User: The target is a DUF488 domain-containing protein from a candidate division Zixibacteria bacterium, and the binder is a nanobody.

Target sequence: MGTIYTAGYGSISIDLFFSLLKRQKIKILIDIRSRPYSKSRPEYRKQALEKFAGKEGIEYRFLGDKLGGRPNDGAYYHSDGSVKYQLLRKSPAYKEGIAELVALAETSDLCIMCAESLPQRCHRGFLVSETLYRMGIETRHILHEGRLIEHGKLRHEFKAGQIDLL

Starting nanobody: EVQLVESGGGLVQAGGSLRLSCVASGIISSRSIMAWYRQPPGNERDWVATIVRGRQAYADSVKGRFTVSRDNAKNTLYLQMNSLEPEDTATYYCWDFPGDIWGQGTLVTVSS

What is the site like?

Advisor: It is a mostly helical surface where the target's hydrophobic I98, V102 and M135 lie alongside its charged K95 and E106. Nothing here is measured in a lab: every structure and effect is a computed prediction. Numbering runs sequentially along each chain, not by an antibody scheme.

The nanobody covers the hydrophobic patch with I33 from CDR1, V52 from CDR2, and W95 and F97 from CDR3. Its D100 and R53 pair with the flanking charges, while framework residues Y37 and T50 hydrogen-bond to the target's backbone. Each trial is compared with the working design, meaning the best so far.

User: Trial 1 is R31→T, in the nanobody's CDR1. What happens?

Advisor: Predicted binding is much weaker. R31 rests against target A103, and the short, branched threonine may not reach that far. The variant cannot be placed reliably on the target, so its contacts are unknown.

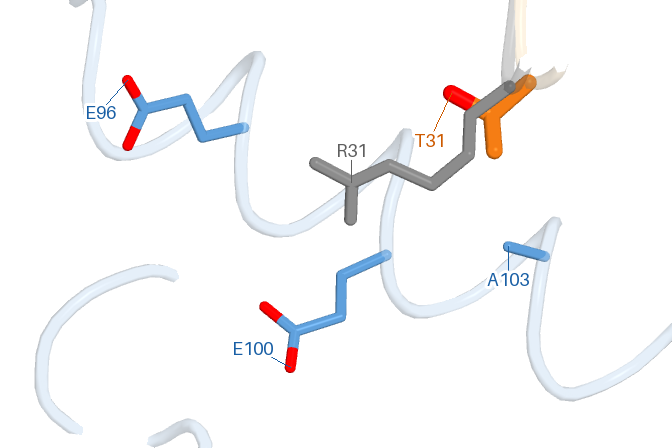
R31→T, with the old side chain in gray, the new one in orange, and target E96, E100 and A103 in blue. Dashes in these pictures mark polar contacts in a single prediction; the text follows the consensus of the predictions, so the two can differ.

User: What about P98→L/D100→Y, both in CDR3?

Advisor: The pair makes predicted binding far weaker. Binder P98 sits against target K95 and A99, and D100 forms a salt bridge with that lysine. The edits remove a rigid ring and a negative charge together, and no dependable pose emerges, so this trial cannot apportion blame.

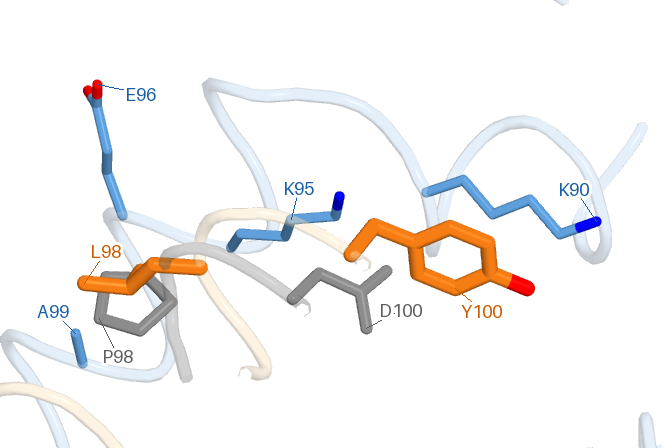
P98→L/D100→Y with target K90, K95, E96 and A99.

User: How does D100→N fare?

Advisor: Binding is predicted to be much weaker. Asparagine is about the size of aspartate but neutral, so it cannot keep the salt bridge to target K95. Its placement is uncertain, but the result suggests that charge matters here.

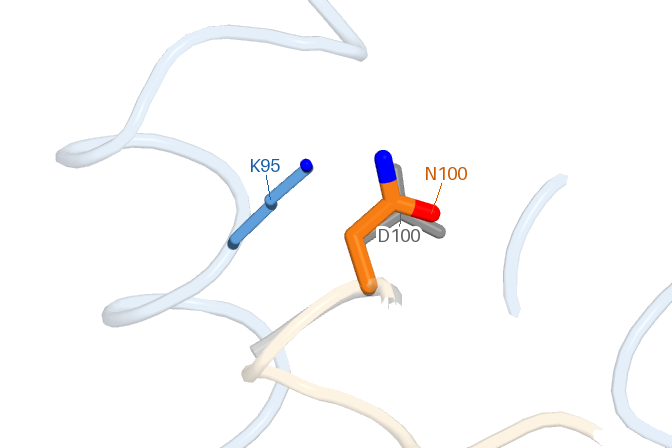
D100→N beside target K95.

User: And D100→S?

Advisor: This also gives far weaker predicted binding, with no trustworthy pose. Serine can hydrogen-bond, but a small neutral hydroxyl seems a poor substitute for a carboxylate facing target K95.

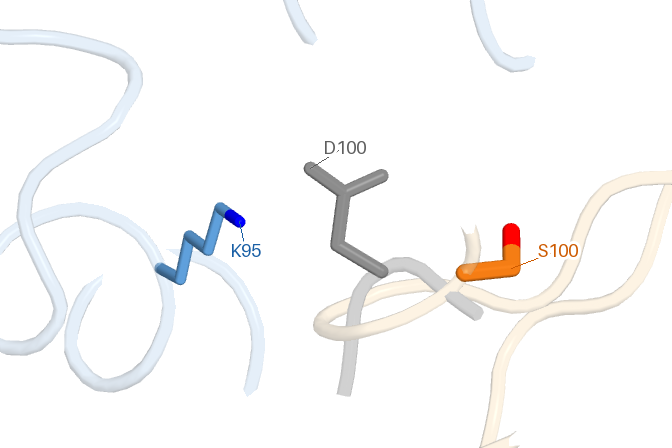
D100→S beside target K95.

User: What does R31→V/P98→N do?

Advisor: It leaves predicted binding much weaker, and the new contacts are unresolved. Valine shortens the side chain that meets target A103, while asparagine puts a more flexible, polar residue where proline meets target K95 and A99. Either edit, or both, could be responsible.

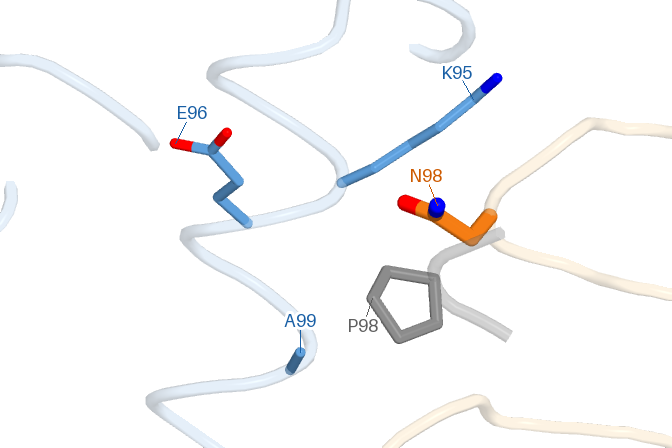
P98→N with target K95, E96 and A99.

User: Trial 6 is P98→L alone. What is the result?

Advisor: Predicted binding is weaker. Leucine keeps the contact with target K95 but loses A99. Elsewhere, binder R31 leaves target A103, and binder D100 loses its contact and salt bridge with K95. Proline may therefore shape CDR3 in a way that positions other residues.

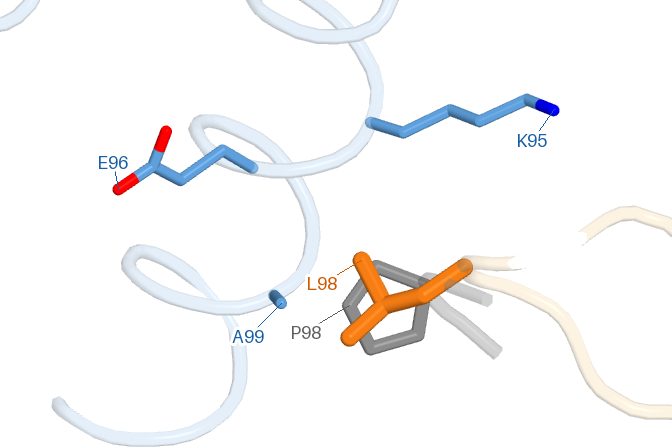
P98→L with target K95, E96 and A99.

User: What comes of R31→S?

Advisor: Much weaker binding is predicted, without a reliable pose. Serine, like threonine, lacks the length and charge of the arginine that meets target A103, so either property may matter.

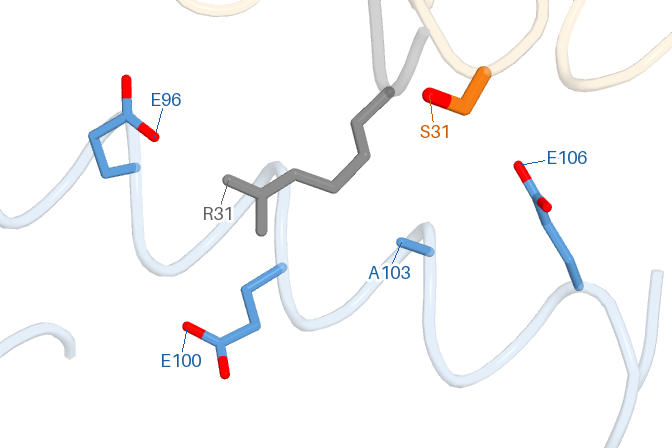
R31→S laid onto the earlier design's pose, with target E96, E100, A103 and E106.

User: And D100→Y by itself?

Advisor: Predicted binding is far weaker even with binder P98 intact. The tyrosine's contacts are uncertain, but amide, hydroxyl and aromatic replacements all fare poorly here. Losing the charge that pairs with target K95 is the simplest shared explanation.

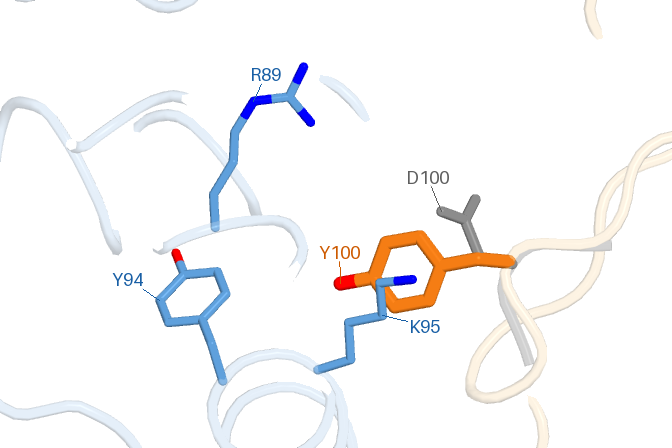
D100→Y laid onto the earlier design's pose, with target R89, Y94 and K95.

User: How about I33→L, in CDR1?

Advisor: The edit makes predicted binding much weaker. I33 nestles against target V102 and M135. Leucine is just as large and similarly hydrophobic but branches farther from the backbone, so shape probably matters, though there is no firm pose to show how.

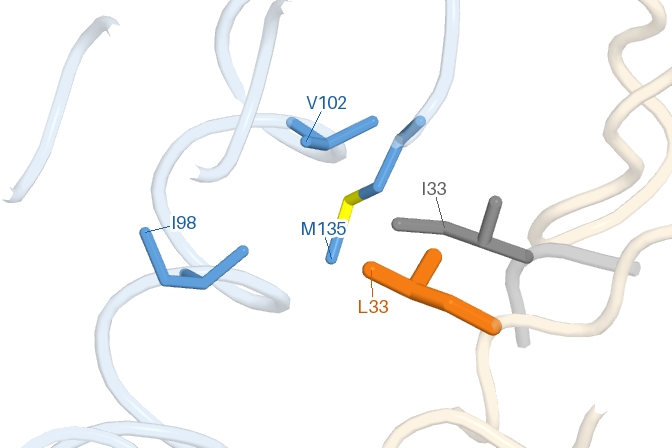
I33→L with target I98, V102 and M135.

User: Trial 10 is R53→L, in CDR2. How does it go?

Advisor: Far weaker predicted binding follows. R53 lies against target E106 and forms a salt bridge with it. The variant's pose is unsettled, but leucine offers that carboxylate neither a charge nor a side-chain hydrogen bond, which may explain the loss.

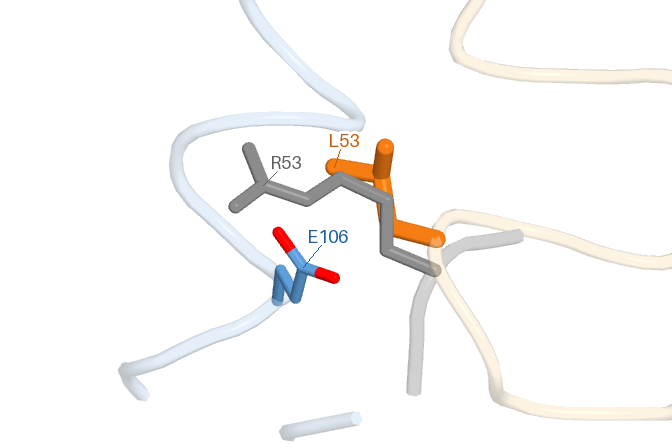
R53→L beside target E106.

User: What about F97→L, in CDR3?

Advisor: Predicted binding is much weaker, so the starting nanobody remains the working design. The F97 ring lies against target K95, I98 and M135. Leucine is smaller and not flat, and may cover that surface poorly, although its own contacts cannot be determined.

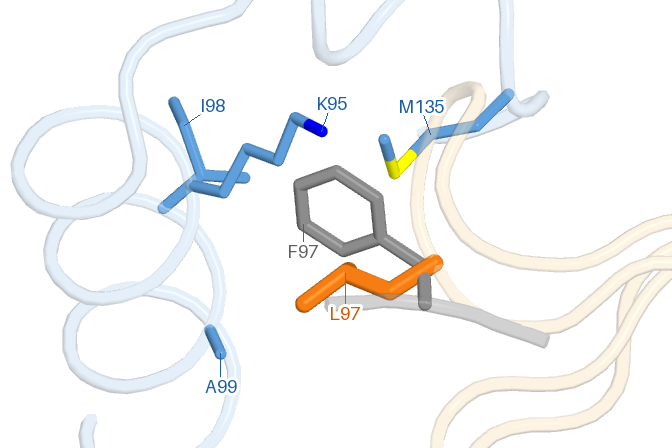
F97→L laid onto the earlier design's pose, with target K95, I98, A99 and M135.

User: And F97→Y?

Advisor: Predicted binding is much stronger, and this becomes the working design. Tyrosine keeps the contacts with target K95, I98 and M135, while binder R31 now also reaches target A99 and E100. Taken with the leucine result, this suggests that the position needs an aromatic ring. The added hydroxyl has no evident hydrogen-bond partner, so tyrosine's own contacts do not explain the gain.

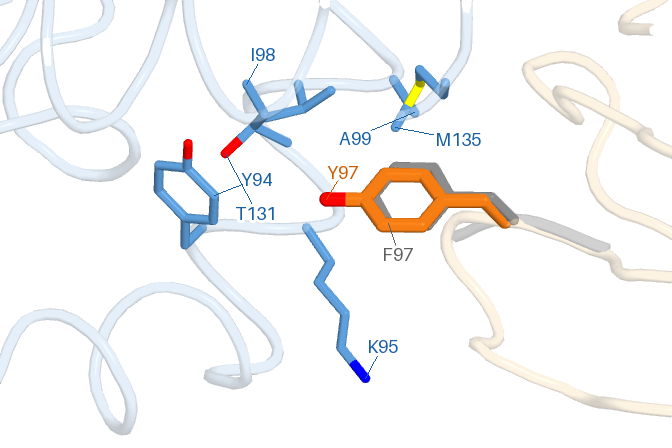
F97→Y with target Y94, K95, I98, A99, T131 and M135.

User: With Y97 in place, what does P98→L do?

Advisor: It gives far weaker predicted binding, so proline stays. Leucine still touches target K95 and A99 and adds a backbone hydrogen bond to K95. However, binder R31 loses target A99 and E100, and binder D100 no longer lies snugly against K95. As before, the cost seems to fall on other parts of the interface.

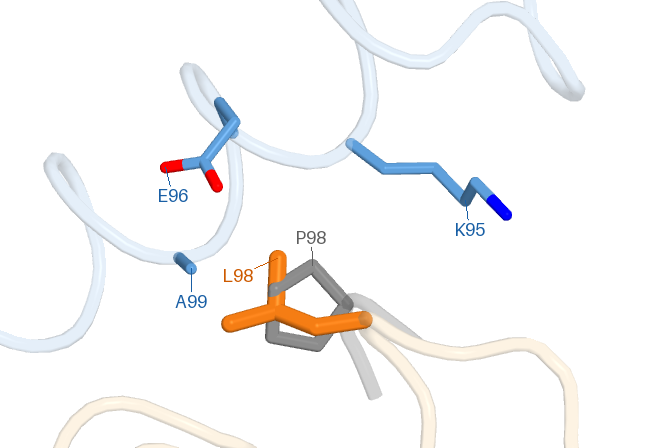
P98→L with target K95, E96 and A99.

User: What happens with V52→A, in CDR2?

Advisor: Binding is predicted to be stronger, and A52 joins Y97 in the working design. Valine sits against target V102, whereas alanine only grazes it. Meanwhile binder R53 gains contact with target A103, and binder R55 with target I137. A smaller side chain may let the rest of CDR2 settle closer.

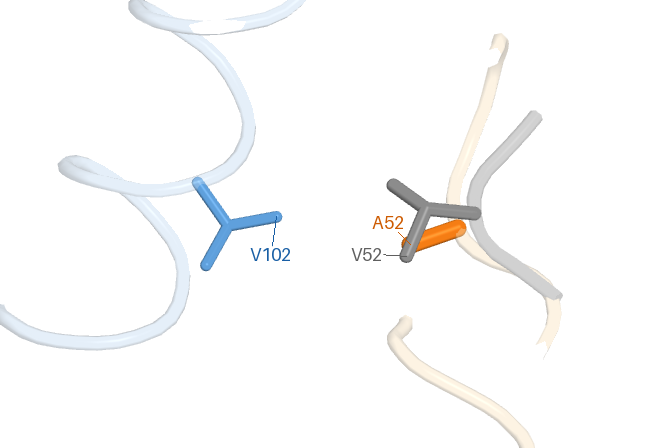
V52→A beside target V102.

User: And G54→S/Q56→I, in the same loop?

Advisor: Together they make predicted binding stronger, and both are carried forward. Glycine only brushes target M1 and E106, whereas serine hydrogen-bonds to E106 through both backbone and side chain. Binder position 56 has no consistent target contact before or after.

Binder R55 gains a hydrogen bond to the backbone of target A105, while binder R53 loses its A103 contact and its E106 salt bridge. Serine's new bonds are a plausible cause of the gain, but neither edit is tested alone.

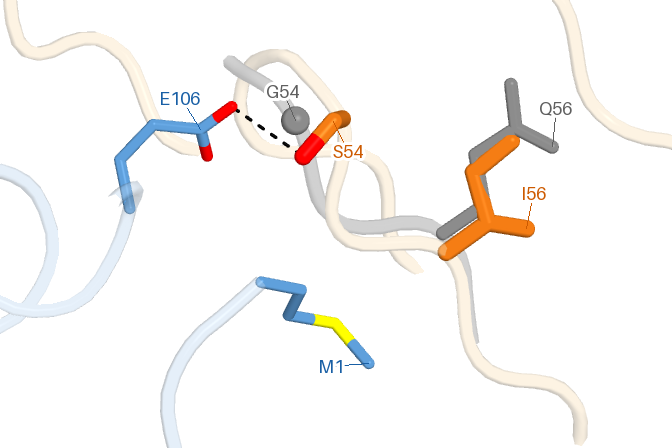
G54→S/Q56→I with target M1 and E106.

User: Which design is best overall?

Advisor: The one carrying V52→A/G54→S/Q56→I/F97→Y. Its predicted binding is much stronger than the starting nanobody's, and its interface is modelled with confidence.

Final nanobody: EVQLVESGGGLVQAGGSLRLSCVASGIISSRSIMAWYRQPPGNERDWVATIARSRIAYADSVKGRFTVSRDNAKNTLYLQMNSLEPEDTATYYCWDYPGDIWGQGTLVTVSS

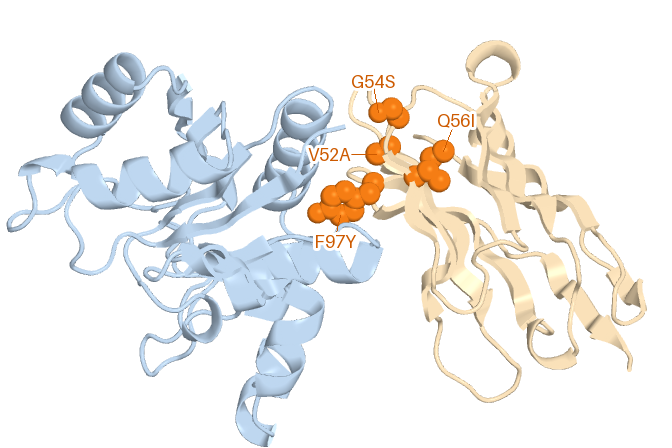
The whole final complex, with the target in pale blue, the binder in pale orange, and side chains that differ from the start as orange spheres.

User: What does this target want from a binder?

Advisor: The predictions favor a closely fitted hydrophobic center with charged and polar edges. Over target I98, V102 and M135, they favor isoleucine at binder position 33 and an aromatic ring at 97, preferably tyrosine. Binder W47 and W95 also meet target M135, and Y37, W47 and T50 hydrogen-bond to the target's backbone, though no trial tests these residues.

At one edge, they favor binder D100 opposite target K95, with P98 apparently holding the loop in shape. Binder position 31 suits a long, positive arginine, which in the final design spans target A99, E100 and A103 and forms a salt bridge with E100.

Near target E106, they favor a small alanine at binder position 52, arginine at 53, and S54 together with I56. Binder R55 extends this edge, touching target M1 and I137 and bonding to the backbone of G2 and A105. The R53 salt bridge itself appears dispensable when E106 has another polar partner.

The predictions argue against short side chains at binder position 31, neutral ones at 100, and leucine at 33, 53, 97 or 98.